Engineer: An exposed beta strand offers backbone hydrogen bonds that water can satisfy too, so a binder must both pair with it and fit the oily and charged side chains around it. That is the problem posed by this DUF1850 domain-containing protein from Archaeoglobus.

The target sequence is MRFFIFLILLTFFVSEIEESAICLEEIETKETLGFLTSHFFLEFKHSIYGGDVVLTCKVVGGKIVVKTLESDDEASISYYTDLYKPVEGKFVAEIEEKMDAVVVNEGWKVKIQGNEFETKSVSRIFPCRW

The starting 89-residue minibinder is NNTLFSVIMRSKGGTYTFTFSMTTDDEEEAEEIRRKLKELKEEVKEIADPKYDESSSGRSATLIFEVSSEDVDIDELKEFLRKFAKSIN

The two are predicted to dock like this:
């Protein structure tokens, strides 16, 4: 009696992973910083409620995906979504919002690749080919 | 948890400044990265031959150089630097 062992050939997905970079462009001057990474954080104070808001972001498929939004202040997070929960003294929402670029206002903090930049003027964050 | 490596491209107009910086708490890794940055300088010389600004202190190393897109194929240089940065990470 012969055993046929069916090996399920997993189709190896040979993906050409295009390396994404993140560009931070100051809109007025066009001065641009480029970083070889796919992850960054944005931090700002809510203009109305004054809470600290932190966005966790990544580049996927040529778009910025905002993965989570969190704040130490419930009013600040509830401004953006009703779907949040308390986690360790903060309020956290998993939102998965996709966009081509993020406009960042003066005074935001951009945390990227171990660096922190406070924007001096309106800037734009977008996926770029470095 | 003990090594921070970053590559920053600053561009304005046709002028590009690349900053490579490293900090580590491991002396052997610091020497390896310093060796890699020296290797980078030799390779970039073949493409552009810029002026380098560099510093090294114990467990830190920085290499900065500037090119003009009028003097170099910037897309070729970017591709080379991307591959180099990946080889370190």
């Amino acid at each position: 009696m012969r055993f046929f062992i069916f090996l399920i050939l997993l189709t190896f997905f040979v993906s050409e992973i295009e390396e994404s970079a993140i560009c931070l462009e100051e809109i007025e001057t066009k001065e641009t910083l480029g970083f070889l990474t796919s992850h960054f954080f944005l931090e700002f104070k809510h203009s109305i409620y004054g809470g600290d808001v932190v966005l966790t972001c990544k580049v996927v498929g040529g778009k910025i995906v905002v993965k989570t939004l969190e704040s130490d202040d419930e009013a600040s997070i509830s401004y953006y979504t009703d779907l949040y929960k308390p986690v360790e003294g903060k309020f956290v929402a998993e939102i998965e919002e996709k966009m081509d670029a993020v406009v960042v206002n003066e005074g935001w903090k951009v945390k990227i690749q171990g660096n922190e930049f406070e924007t001096k003027s309106v800037s734009r964050i977008f996926p770029c080919r470095w | 948890n003990n090594t921070l490596f970053s590559v920053i491209m600053r561009s304005k107009g046709g002028t590009y400044t690349f900053t490579f910086s490293m900090t580590t708490d491991d002396e052997e890794e610091a020497e390896e990265i310093r060796r890699k940055l020296k290797e980078l300088k030799e390779e970039v010389k073949e493409i552009a031959d810029p002026k380098y600004d560099e510093s090294s202190s114990g467990r830190s190393a920085t290499l900065i150089f500037e090119v003009s897109s009028e003097d170099v194929d910037i897309d070729e240089l970017k591709e080379f630097l991307r591959k180099f940065a990946k080889s370190i990470n």

How do they meet?

Analyst: Every structure and binding outcome here is computed, and none is measured. The binder's first strand pairs with target Thr32 and Gly34, and its Arg10 forms a salt bridge with target Glu31. Its second helix reaches target Leu36, Trp130 and Glu19. Each candidate is compared with the parent sequence, the best design so far.

Engineer: In the binder's first strand, Leu4 has no steady contact and Ile8 rests on target Phe35. Would L4I/I8R be expected to raise or lower binding?

Analyst: Lower it, most likely. Ile4 grazes target Gln113 and Gly114, while Arg8 lies against target Leu33 and Phe35. A charge may suit that oily patch poorly, though the swaps are not separated.

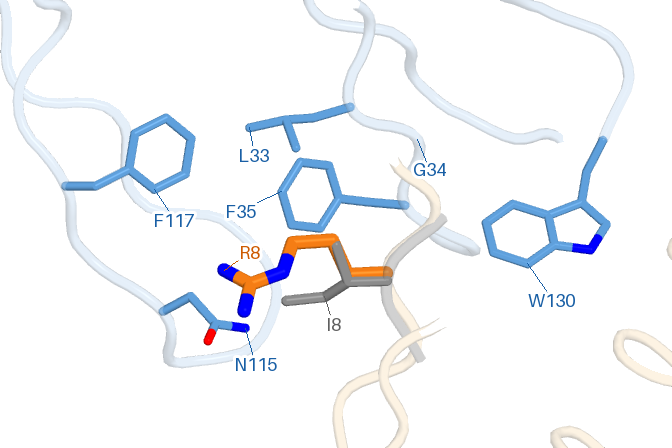
I8R near target Leu33 and Phe35, with the old side chain gray, the new one orange and target residues blue. Dashes in these pictures mark polar contacts in a single prediction; a bond that most other predictions lack is treated as absent in the text.

Engineer: In the binder's second helix, Glu79 brushes target Arg129, Leu81 has no steady partner and Lys86 pairs with target Glu19. Would E79T/L81Y/K86I be an upgrade?

Analyst: No, a predicted downgrade. Thr79 loses touch, Tyr81 skims target Leu36, and Ile86 trades the salt bridge for contact with target Ile17. No single swap can be blamed.

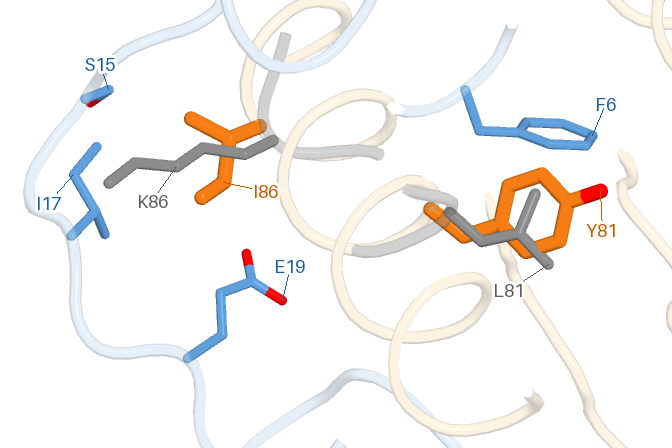
K86I and L81Y with target Ile17 and Glu19, the old binder laid onto the new pose.

Engineer: Would L81S alone, replacing that unengaged leucine, be preferred over the parent sequence?

Analyst: No, neither is predicted to bind better. Ser81 touches and hydrogen-bonds to target Trp130, but that bond may only repay the cost of shedding water.

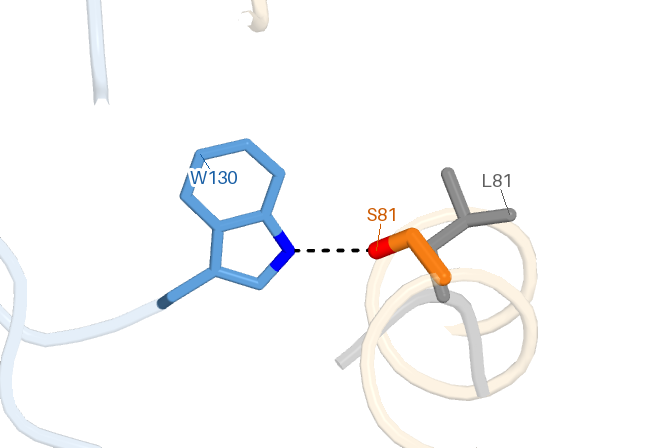
L81S beside target Trp130.

Engineer: Binder Met9 pairs with the backbone of target Gly34 and lies against it and Trp130. Binder Arg82 touches target Leu36, near the like charge of Arg129. What is the expected outcome of M9L/R82Q?

Analyst: Likely impaired. Leu9 keeps the backbone bond and Trp130 contact but no longer nestles against Gly34, while Gln82 touches Leu36 and Trp130. Binder Lys12 also leaves target Glu31. Branched leucine may cover the glycine poorly, though either swap could be responsible.

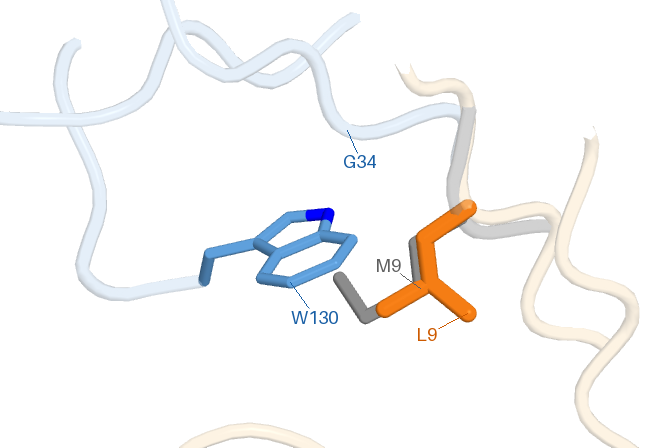
M9L beside target Gly34 and Trp130.

Engineer: Binder Ser11 pairs with the backbone of target Thr32, and Arg82 still touches target Leu36. Is S11Y/R82E a poorer binder?

Analyst: No, an equivalent one in the predictions. Tyr11 keeps the backbone bond. Glu82 touches target Leu36 and Trp130 but sits near Glu19, perhaps exchanging one repulsion for another.

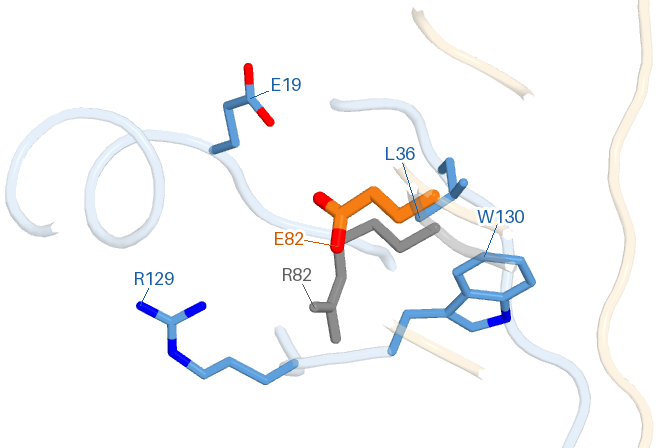
R82E among target Glu19, Leu36, Arg129 and Trp130.

Engineer: Would K86E, reversing the charge that pairs with target Glu19, raise or lower binding?

Analyst: Neither; predicted binding stays about the same. Glu86 has no steady contact, which suggests the salt bridge contributes little. The starting design remains the parent sequence.

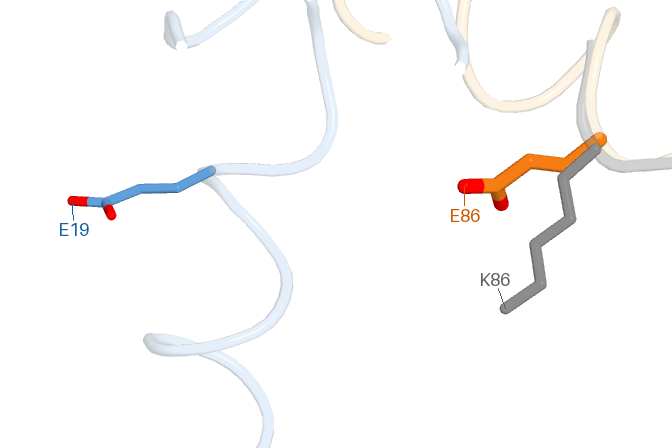
K86E near target Glu19.

Engineer: In the binder's first strand, Phe5 grazes target Gln113 and Ile8 rests on target Phe35. Suppose someone swaps in F5L/I8F. Is that an upgrade?

Analyst: Yes, a predicted upgrade, and both swaps carry forward. Leu5 still only grazes Gln113, but Phe8 reaches target Phe117 as well as Phe35. Binder Val7 gains a backbone bond with target Leu36, and binder Lys78 gains one with target Trp130. Aromatic clustering is a plausible reason, although I8F is not isolated.

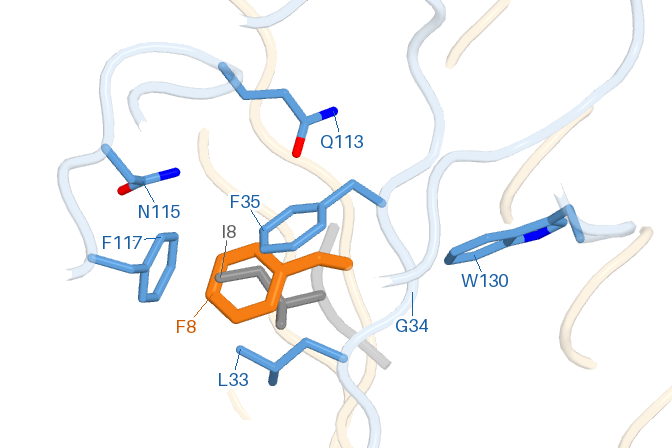
I8F beside target Phe35 and Phe117.

Engineer: Now binder Ser6 touches target Gln113 and hydrogen-bonds to Asn115. Binder Met9 covers target Gly34 and Trp130, and binder Lys86 has no steady contact. Would S6H/M9Y/K86E be preferred?

Analyst: Yes, it is predicted to bind better and becomes the parent sequence. His6 keeps Gln113 but loses the Asn115 bond, Tyr9 retains methionine's contacts, and Glu86 stays free. A flat ring may cover the glycine well, but the contacts do not reveal which swap helps.

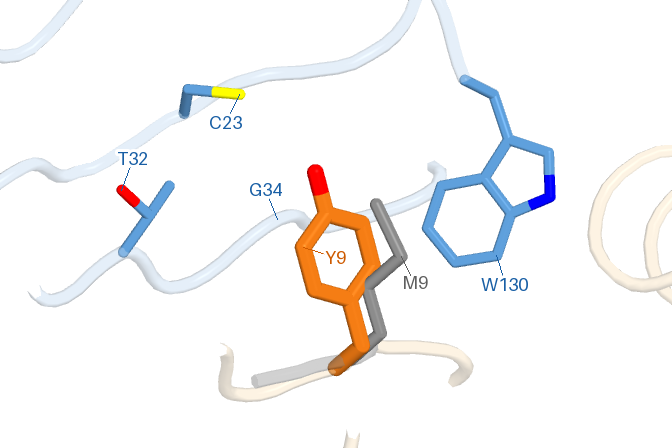
M9Y near target Cys23, Thr32, Gly34 and Trp130.

Engineer: Binder Leu81 now just reaches target Trp130. What should we expect from L81A?

Analyst: Likely impaired binding. Ala81 settles against Trp130 and binder Lys12 against target Glu31, so the contacts do not explain the loss. Leucine might support the helix, though serine is tolerated there in the starting design.

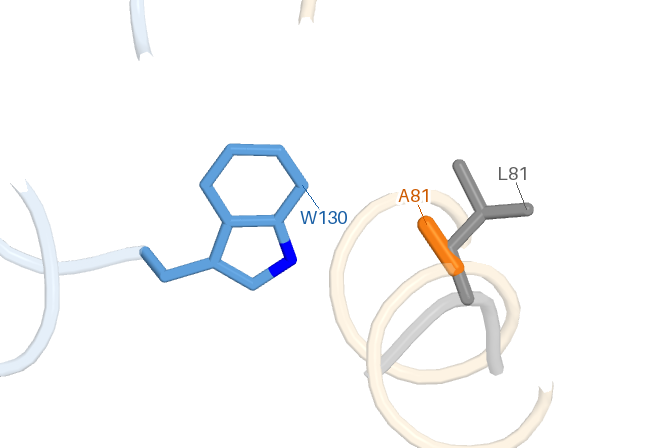
L81A beside target Trp130.

Engineer: Binder Phe8 currently rests on target Phe35, Tyr9 covers target Gly34 and Trp130, and Met22 in the binder's second strand has no steady contact. Is F8I/Y9M/M22F a poorer binder?

Analyst: Yes, far poorer by prediction. Ile8 and Met9 keep the same partners, and Phe22 finds none. The lost rings may fill the surface better, or Phe22 may disturb the fold; the contacts cannot decide.

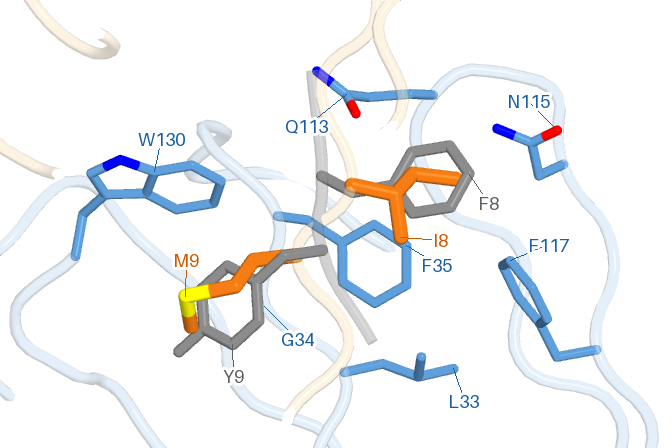
Y9M and F8I near target Gly34, Phe35 and Trp130.

Engineer: Take those same rings, plus binder Lys78, which lies against target Trp130 and makes a backbone hydrogen bond with it. Would F8L/Y9L/K78A raise or lower binding?

Analyst: Lower it sharply, the predictions say. No reliable binding arrangement emerges, so there are no new contacts to interpret. Removing several supports together may be too much.

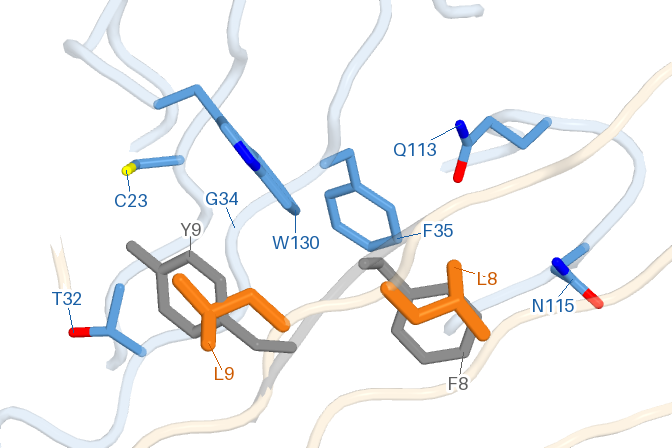
Y9L and F8L near target Gly34, Phe35 and Trp130, the variant laid onto the earlier design's pose.

Engineer: Binder Lys12 only brushes target Glu31. Suppose it changes along with the rings over target Phe35 and Gly34, in F8N/Y9L/K12Y. Is that an upgrade?

Analyst: No, a large predicted downgrade, again without a trustworthy placement. Both this candidate and the previous one lose the aromatic pair, which suggests it matters without isolating either ring.

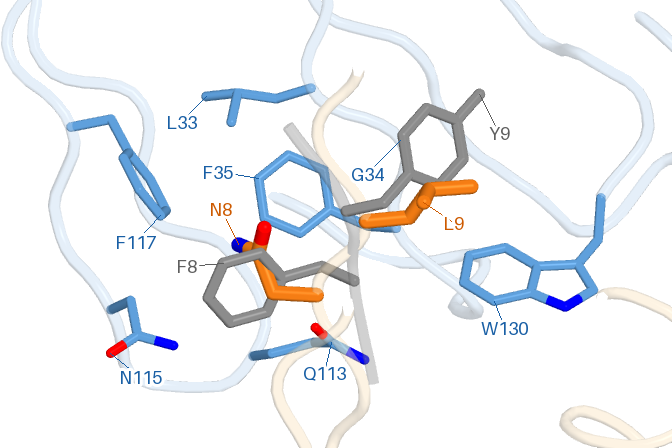
Y9L and F8N near target Gly34, Phe35 and Phe117, the variant laid onto the earlier design's pose.

Engineer: Binder Val7 pairs with the backbone of target Leu36 and tucks against it and Trp130. Would V7F be preferred?

Analyst: No, the parent sequence is predicted to bind better. Phe7 keeps the backbone bond but loses both packing contacts. Binder Lys78 loses its bond to Trp130, although binder Phe18 and Leu81 now lean on that residue. The space probably suits a compact side chain.

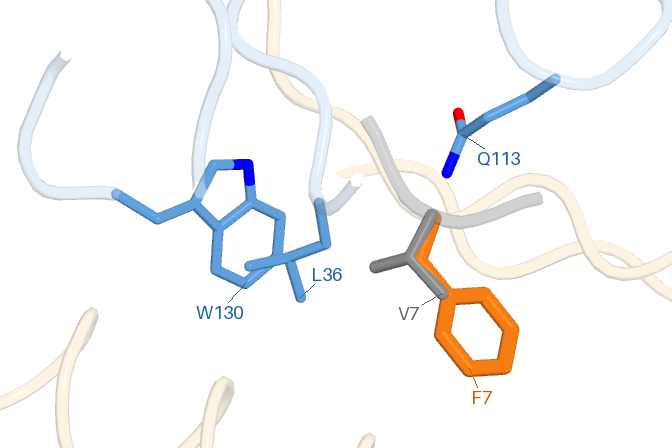
V7F among target Leu36, Gln113 and Trp130.

Engineer: Binder His6 lies against target Gln113. What is the expected outcome of H6A?

Analyst: Likely improved, and the swap carries forward. Ala6 keeps the Gln113 contact, and binder Phe8 regains target Phe117. Trimming the side chain may let the nearby ring settle in.

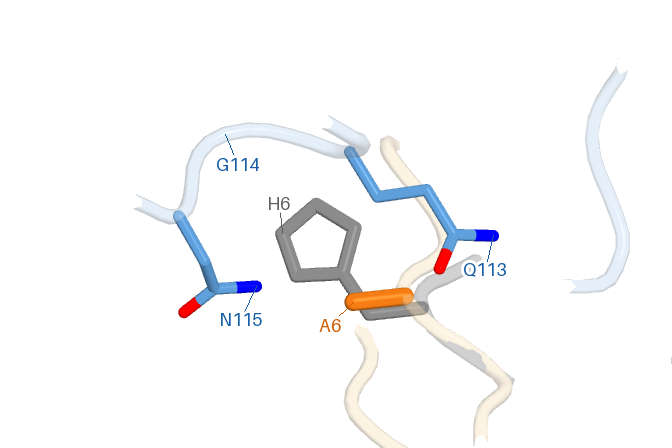
H6A beside target Gln113, Gly114 and Asn115.

Engineer: With binder Ala6 now against target Gln113, is A6L a poorer binder?

Analyst: Yes, far poorer in the model. The binder shifts: Leu6 takes over Val7's backbone bond with target Leu36 and touches Trp130, while binder Phe8 pairs with target Gly34. The strand appears to slip by one residue. Histidine fits without this shift, so leucine's oiliness may matter along with its size.

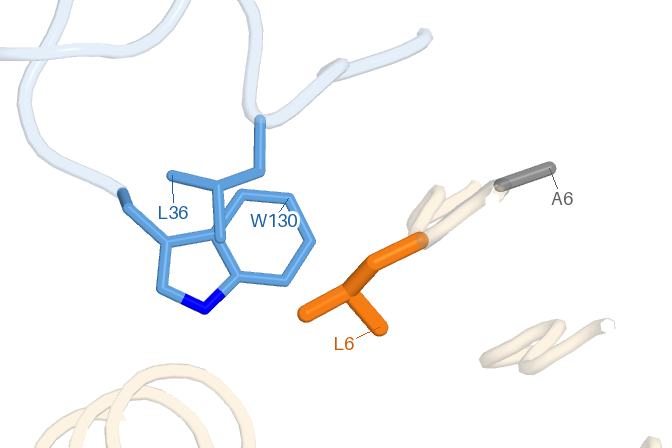
A6L near target Leu36 and Trp130, the old binder laid onto the new pose.

Engineer: Binder Leu5 makes only glancing contact with target Gln113. Would L5Y raise or lower binding?

Analyst: It is expected to lower it greatly. Tyr5 presses on Gln113, but the binder shifts, and its Ala6 replaces Val7 opposite target Leu36. The altered pairing probably outweighs the closer contact. The starting design has phenylalanine here, so a ring alone may not be the cause.

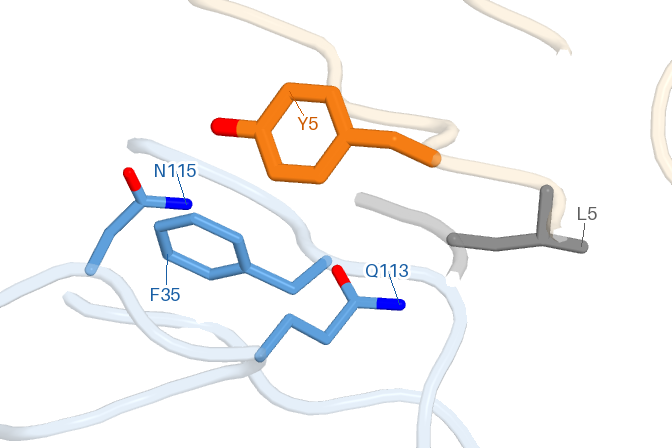
L5Y near target Phe35, Gln113 and Asn115.

Engineer: Binder Phe8 touches target Phe35 and Phe117, while binder Lys78 holds target Trp130. Would F8Y/K78D be an upgrade?

Analyst: No, a large computed downgrade. Tyr8 keeps both aromatic partners, but Asp78 loses the hydrogen bond and scarcely reaches Trp130. The shorter, acidic side chain or a poorly accommodated hydroxyl could each be responsible.

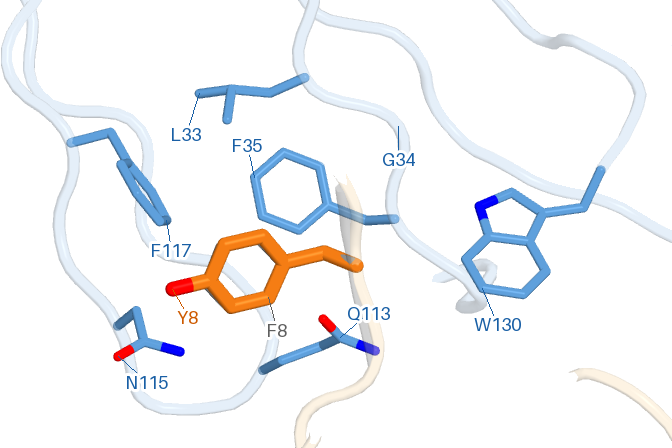
F8Y beside target Phe35 and Phe117.

Engineer: Which design comes out best overall?

Analyst: The one carrying F5L/S6A/I8F/M9Y/K86E relative to the start. It is predicted to bind far better than the starting design, with a confidently modelled interface.

Its sequence is NNTLLAVFYRSKGGTYTFTFSMTTDDEEEAEEIRRKLKELKEEVKEIADPKYDESSSGRSATLIFEVSSEDVDIDELKEFLRKFAESIN

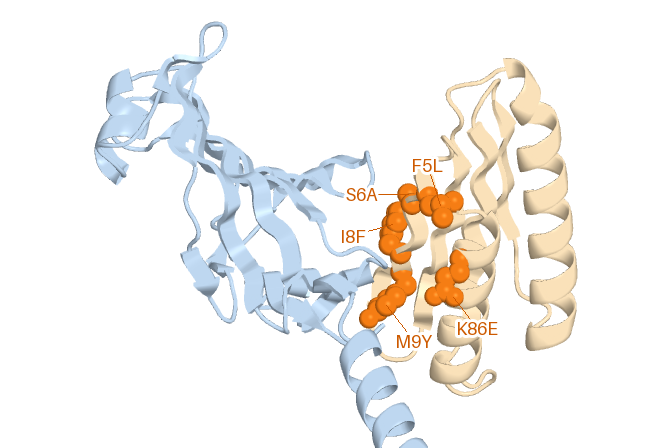
The final complex, with the target pale blue, the binder pale orange and side chains that differ from the start as orange spheres.

Engineer: What does this target want from a binder?

Analyst: The predictions favor a strand whose Val7, Tyr9 and Ser11 pair with the backbone of target Leu36, Gly34 and Thr32. Along it they favor small alanine at 6, compact valine at 7, phenylalanine at 8 against target Phe35 and Phe117, and tyrosine at 9 over target Gly34 and Trp130, though the evidence for both rings comes from combined swaps. Binder Arg10 keeps its salt bridge with target Glu31 but is never varied. From the helix, the long side chains of Lys78 and Arg82 lie against target Trp130, while the charge at binder position 86 seems to matter little.

They disfavor a bulky ring at 7, leucine at 6, tyrosine at 5, alanine at 81, and combinations that remove the aromatic pair or shorten Lys78. An added contact appears to be a poor trade when it moves the strand out of register.